Client: What is the target, and where does the binder sit?

Consultant: It is a superoxide dismutase family protein from Paracoccus suum, possibly just one domain. The site is mostly loops, with a short helical stretch.

Client: Here is the target sequence: MAHSVAEVSNAEGKPLGSVRIADTASGELHVIVDLKDLPPGGVHAIHIHEFGKCEPPTFESAGGHLAGGKKHGAMDPGGQHQGDLPNVTVAADGTAKVEFFTNGVKVADVTDADGGAIVVHAKPDDYTSQPSGAAGDRIACGVFAAAK

And here is the starting 94-residue minibinder: GALAEIDAAARDAEEQLERALENPNDPEAREAAYKASGRYANKVLEIGIRGDAYRDIEEVLEDEDLSAEERRAAVEEHRERLREVQREVRRAFQ

Co-folded model of the target and the binder:
């Protein structure tokens, strides 16, 4: 089963940890978030973006969410994007360690010729606003490595 | 060369934007258009030129509240910015 890891940095280049994605036998994508030094106590959107390019300070080079022909958000009838993921809560010590499964996306979709990136946003995803869930600025980004 | 590749990406972005306008209810056509614009912007960025004009095209193409006329006008404004960026690219290669 294929997997990939994104090493995540903030706009200043400080390493914040990693996000791992892996294909599973059921066809779901296993996502493991292991991040640190985030704003304590916050809730942040985290998404897979369509280009594997993390140019600071804005990370706009990552493009939009990996969409797969869908609309943003689990709460929209046309949703959700392939790259839409549940919000991440940051602990009081600034860490976010969570794992989950998501549907509709495989490692190959994130490691194709365009690549893919994980982006952490300043605000939570509201799960419905188009096209990005009103998640605000991009505060961290990591490029998914070639599939293994 | 690099200029030829950037020129090709610009032509692809123009073609996909027009296809999206011709097929406004086709989500694959809309996605192809904003991805082509993003690829162009990233390729231009490789030579140090920021293509700000392409950042919001996804929002325009996916805005369900725009009328067909409003969408066409916004997309045409984006295409004008594309052409302005491409002129800057060509100057950089002179």
């Amino acid at each position: 089963m294929a997997h990939s890891v994104a090493e995540v940095s903030n706009a200043e280049g400080k390493p914040l940890g990693s996000v791992r994605i892996a294909d599973t036998a059921s066809g779901e994508l296993h996502v493991i978030v292991d991040l640190k030094d985030l704003p304590p106590g916050g809730v942040h959107a985290i998404h897979i973006h369509e280009f594997g390019k993390c140019e600071p300070p804005t990370f706009e080079s990552a493009g939009g969410h990996l969409a797969g022909g869908k609309k943003h958000g689990a709460m929209d009838p046309g949703g959700q994007h392939q790259g839409d993921l549940p919000n991440v809560t940051v602990a009081a010590d600034g860490t976010a360690k969570v794992e989950f499964f998501t549907n509709g996306v495989k490692v190959a979709d994130v490691t194709d010729a365009d690549g893919g990136a994980i982006v952490v946003h300043a605000k939570p995803d509201d799960y419905t606003s188009q096209p990005s869930g009103a998640a605000g600025d991009r505060i961290a980004c990591g490029v998914f490595a070639a599939a293994k | 060369g690099a200029l030829a590749e950037i020129d090709a990406a610009a032509r692809d972005a123009e073609e996909q934007l027009e296809r999206a306008l011709e097929n406004p209810n086709d989500p694959e056509a809309r996605e192809a258009a904003y991805k082509a614009s993003g690829r162009y912007a990233n390729k231009v960025l490789e030579i140090g030129i920021r293509g700000d004009a392409y950042r919001d095209i996804e929002e325009v193409l996916e805005d369900e509240d725009l009328s067909a006329e409003e969408r066409r006008a916004a997309v045409e404004e984006h295409r004008e910015r594309l052409r302005e960026v491409q002129r800057e690219v060509r100057r950089a290669f002179q």

Consultant: The binder faces the site with its second and third helices. Every structure and effect here comes from comparing computed models, and none is measured. Each variant is judged against the parent sequence, the best binder so far.

Client: Is E46H/E64Q likely to strengthen binding?

Consultant: No, it probably weakens it greatly. In the parent, binder E46 grazes target K53, and loop residue E64 forms a salt bridge with target K71. Removing both negative charges near lysines may be costly, but the variant has no reliable pose to show it.

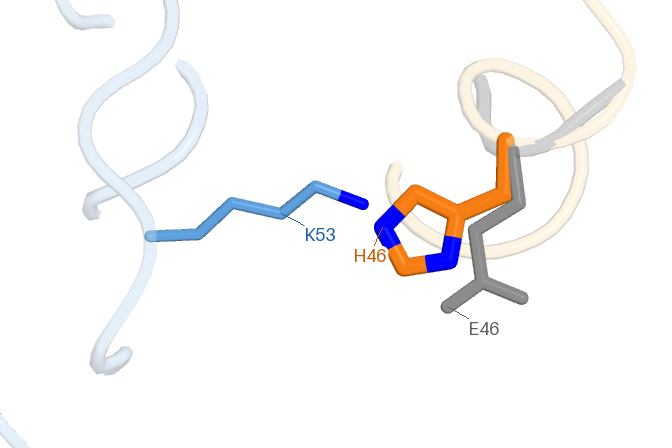
E46H overlaid on the parent pose near target K53, with the old side chain gray, the new one orange and target residues blue. In every panel, a dashed line is a polar contact in that particular model; a bond that most other predictions lack is treated as absent in the text.

Client: Does D52H/E59K hold onto the target as well as the parent?

Consultant: No, it is predicted to hold less well. Binder loop residue D52 lies near the like-charged target E60, while E59 on helix 3 rests against target P131. Any relief of repulsion is apparently not enough, and the variant's placement is too uncertain to say why.

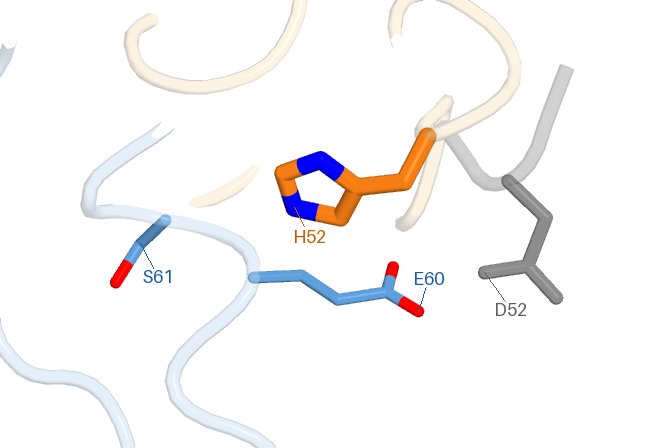
D52H beside target E60 and S61.

Client: I'm deciding whether to order E31D/K35F/G38L/E62D. Does it bind better or worse?

Consultant: Far worse, by prediction, with no dependable pose. Binder E31 hydrogen-bonds to the backbone of target G68 and G69, and K35 pairs with target D114. Aspartate may fall short, and phenylalanine cannot form a salt bridge. Leucine adds bulk where G38 skims target F51, while E62 only brushes target Q130.

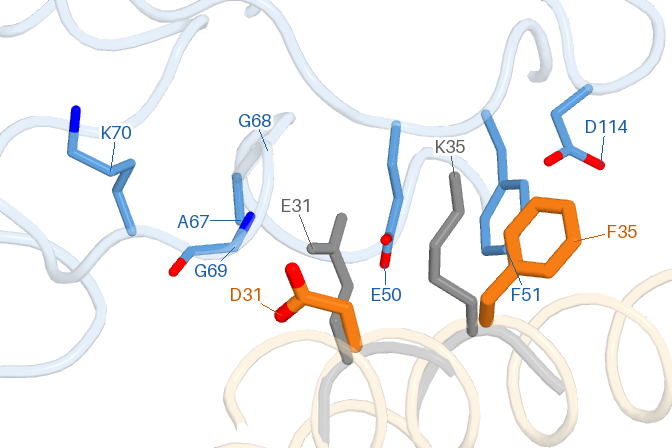
K35F and E31D overlaid on the parent pose near target E50, F51, G68, G69 and D114.

Client: What does R39K/R55I do to binding?

Consultant: A steep predicted decline. Binder R39 lies against target F51 and pairs with D114, while R55 pairs with target E60. Lysine keeps the charge but lacks arginine's flat end group, and isoleucine is uncharged. No trustworthy pose emerges to separate the effects.

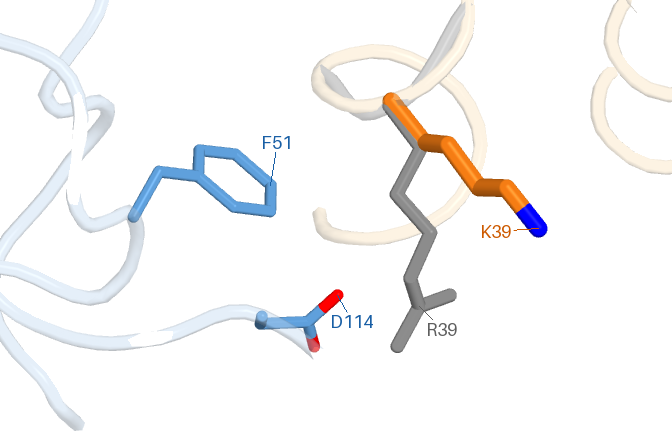
R39K overlaid on the parent pose near target F51 and D114.

Client: Does E28V/K35R gain or lose affinity?

Consultant: It gains predicted affinity and becomes the parent sequence. On helix 2, E28 has no steady contact, whereas valine just reaches target G69. R35 keeps lysine's packing on target E50 and salt bridge with D114. Shedding an acid near an acidic patch might help, but the contacts explain little.

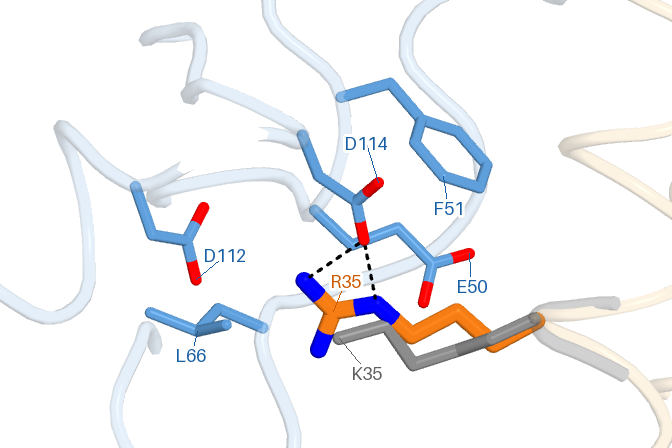
K35R among target E50, F51, D112 and D114.

Client: Is R35K/E46D likely to strengthen binding?

Consultant: No, it is probably neutral, so the parent stays. Binder K35 still touches target E50 but lacks the bridge to D114 in this model. At binder position 46, aspartate keeps the salt bridge that glutamate now makes with target K53, suggesting either acid can reach.

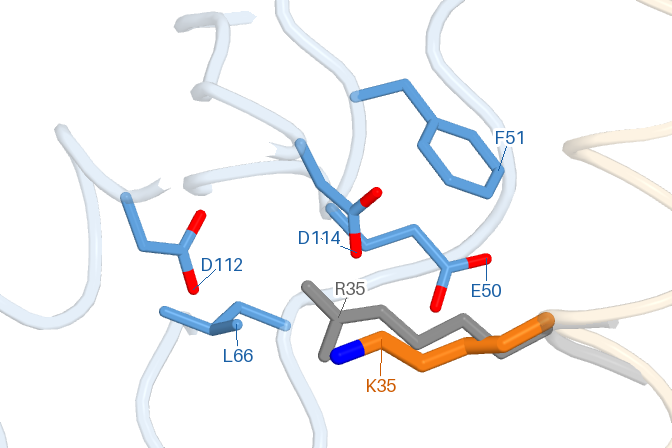
R35K among target E50, F51, D112 and D114.

Client: Does P27R/E31L/Y34E/G38I hold on as well as the parent?

Consultant: No, its predicted hold is far weaker, with no credible pose. Binder P27 rests on target G69. Leucine cannot make E31's side-chain hydrogen bonds, Y34E puts an acid where a ring meets target E50, and isoleucine may crowd target F51. Any of these could contribute.

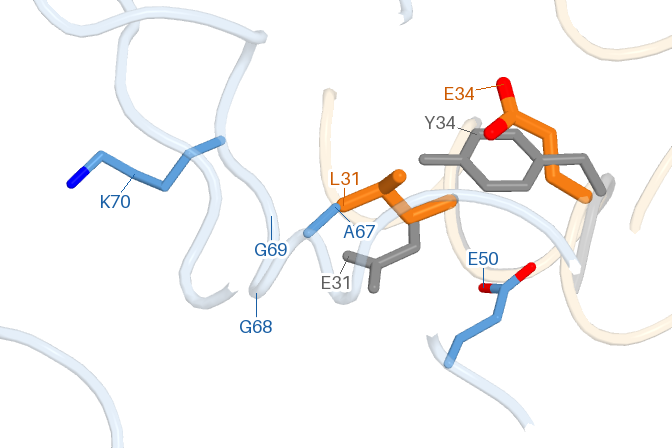
E31L and Y34E overlaid on the parent pose near target E50 and A67 through K70.

Client: Should I expect better or worse binding from P27L/E31Q/E46D/E62V?

Consultant: Better; predicted binding improves, and this becomes the parent sequence. Binder L27 covers target G69, K70 and K71, where proline meets only G69. Q31 hydrogen-bonds to the backbone of target G69 and K70, replacing E31's bonds to G68 and G69, and removes a negative charge near target E50.

D46 and V62 keep their predecessors' contacts with target K53 and P131. Binder R35 gains a bridge to target D112, while E64 loses its bridge to target K71. The closer fit to the loop plausibly helps, though no substitution is isolated.

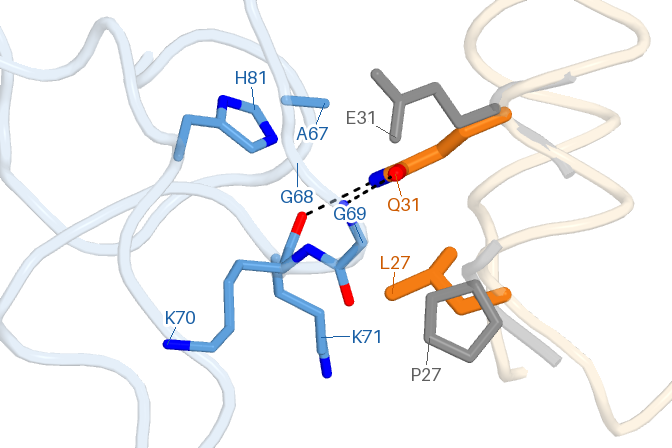
E31Q and P27L along target A67 through K71 and H81.

Client: Briefly, what is the consequence of L27P/Q31R?

Consultant: A large predicted decline. Binder P27 makes no steady contact. R31 gains a salt bridge with target E50 and touches G68, but gives up glutamine's backbone hydrogen bonds. Binder Y34 picks up packing on E50, while R35 loses its packing on E50 and F51, and E58 leaves target P131. The new bridge seems poor compensation.

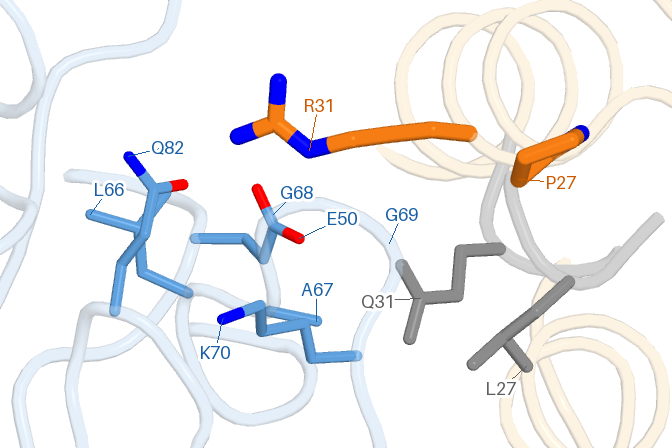
Q31R and L27P near target E50 and L66 through K70.

Client: Does Y34E/D46E gain or lose affinity?

Consultant: It is predicted to lose a great deal, and its pose is unresolved. Binder Y34 sits against target G64, and D46 pairs with target K53. Since glutamate at 46 makes that bridge in an earlier parent, trading the ring for an acid near target E50 is the likelier cause.

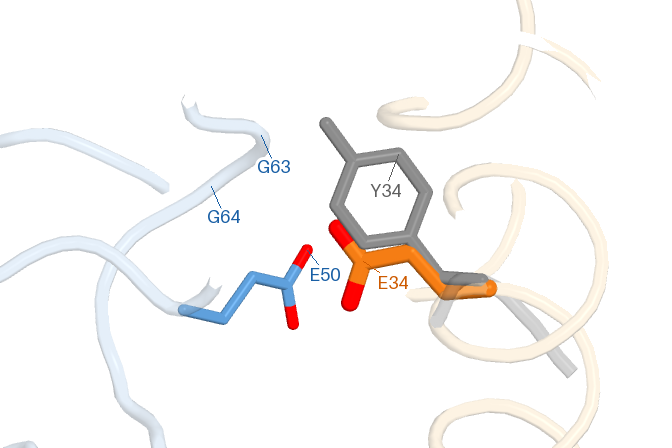
Y34E overlaid on the parent pose near target E50, G63 and G64.

Client: Is R35K/V62E likely to strengthen binding?

Consultant: Yes, likely, and it becomes the parent sequence. Binder K35 keeps the packing on target E50, F51 and D114 and the bridge to D114, but drops the one to D112. E62 meets target P131 as valine does. These contacts do not account for the gain.

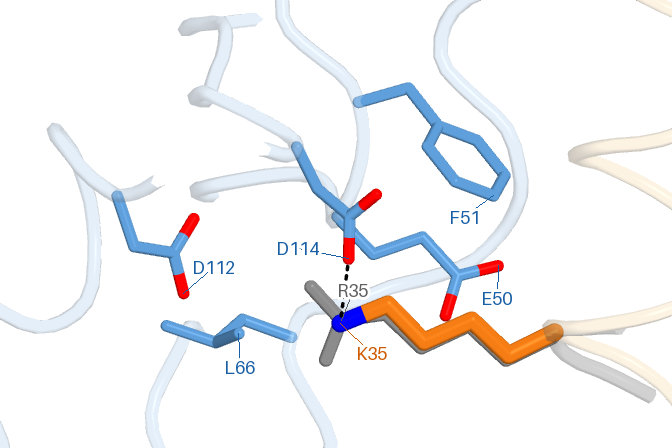
R35K beside target E50, F51, D112 and D114.

Client: Does D46F/E58F hold on as well as the parent?

Consultant: No, it is expected to hold much less well. Binder F46 loses the bridge to target K53, and neighboring L45 leaves target E55. F58 packs against target P131, which glutamate only grazes, and binder Y34 gains contacts with target E50 and G64. Those additions apparently cannot offset the losses.

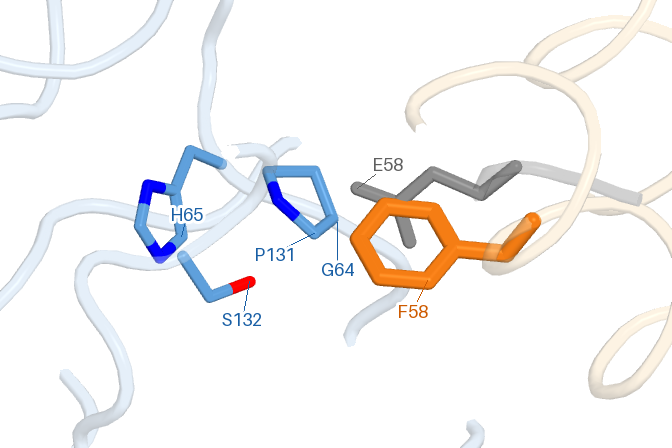
E58F near target G64, H65, P131 and S132.

Client: If I order L27P/K35R/V44I/E59G, should it bind better or worse?

Consultant: Much worse; predicted binding drops sharply. Binder P27 only brushes target G69, R35 bridges to target E50 instead of D114, and G59 loses target P131. Glycine may also loosen helix 3. Neither valine nor isoleucine at 44 makes steady contact.

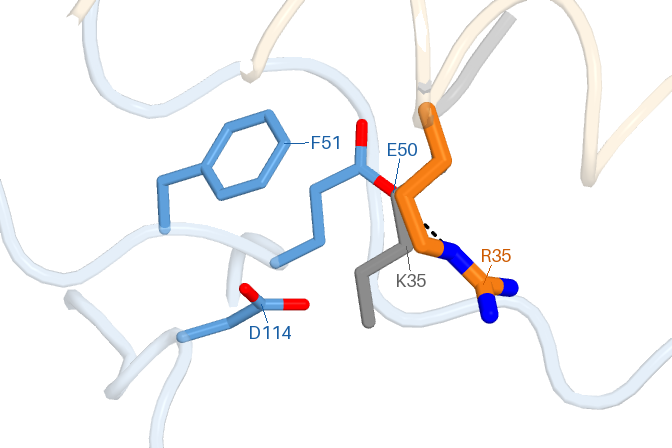
K35R beside target E50, F51 and D114.

Client: In short, what follows from R39L/N42Q?

Consultant: A major predicted decline. Binder L39 still meets target F51 but cannot pair with D114, and K35 loses packing on both. Q42 keeps asparagine's hydrogen bond to the backbone of target S61 and adds one to K53, while its packing shifts from S61 to F51. The lost charge pair is a plausible cause, though the longer amide may contribute.

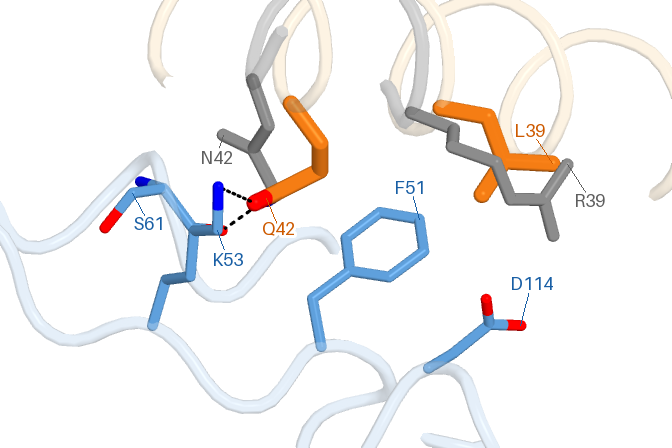
N42Q and R39L among target F51, K53, S61 and D114.

Client: Does Y54F/R55Q gain or lose affinity?

Consultant: Neither, by prediction, so the parent stays. On helix 3, Y54 rests on target E60 and S61, whereas F54 only skims E60. R55's light contact with E60 disappears with glutamine. Neither the hydroxyl nor the charge seems essential here.

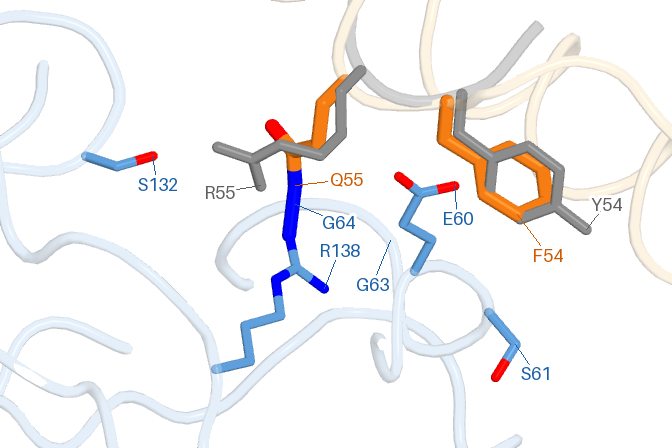
Y54F and R55Q near target E60, S61 and G64.

Client: Is K35H/N42I/E58S/E62Y likely to strengthen binding?

Consultant: No, it probably weakens it greatly, and no convincing pose results. Mostly neutral histidine is a poor replacement for binder K35 at target D114, and isoleucine cannot make N42's side-chain hydrogen bond to target S61. Binder positions 58 and 62 also change beside target P131, so the cause stays uncertain.

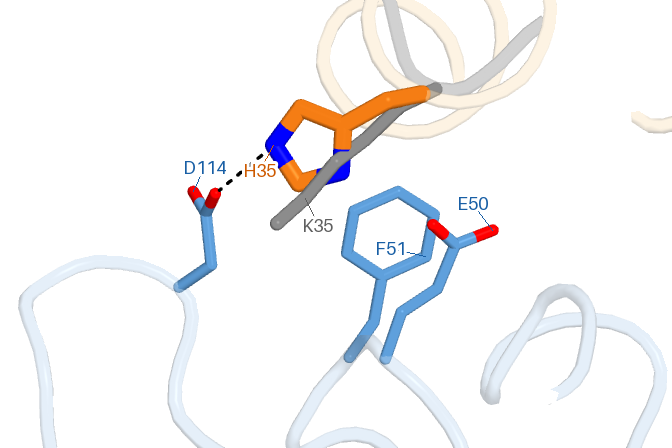
K35H overlaid on the parent pose near target E50, F51 and D114.

Client: Which design comes out best overall?

Consultant: The parent sequence established by R35K/V62E: GALAEIDAAARDAEEQLERALENPNDLVARQAAYKASGRYANKVLDIGIRGDAYRDIEEVLEDEDLSAEERRAAVEEHRERLREVQREVRRAFQ

It differs from the start by P27L/E28V/E31Q/E46D. Its predicted binding is far better, and its interface is modelled with confidence.

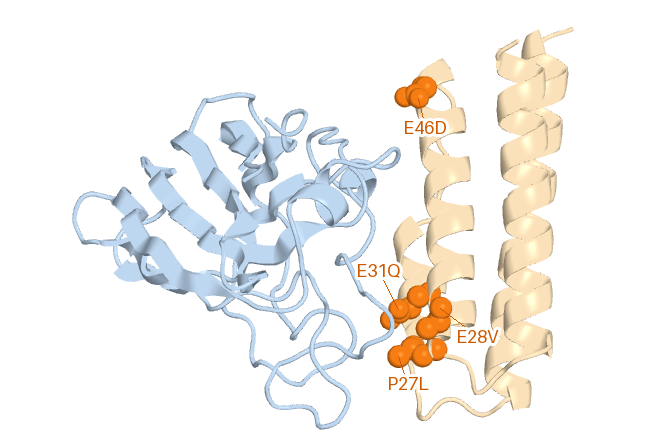
The final complex, with the target pale blue, the binder pale orange and side chains differing from the start as orange spheres.

Client: What does this target want from a binder?

Consultant: The predictions favor an interface carried mainly by helix 2. Leucine at 27 covers target G69 through K71, and glutamine at 31 bonds to that loop's backbone. Lysine or arginine at 35 and arginine at 39 lie against target F51 and pair with D114. Asparagine at 42 bonds to the backbone of target S61, leucine at 45 packs on target K53 and E55, and an acid at 46 pairs with K53. On helix 3, an aromatic ring at 54 meets target E60, while glutamates at 59 and 62 rest on target P131, with valine also tolerated at 62.

They disfavor returning to proline at 27, an acid at 34, bulk at 38, uncharged side chains at 35, 39 or 46, and replacing the amides at 31 and 42 with hydrophobic residues. Every variant combines substitutions, so each preference remains an inference.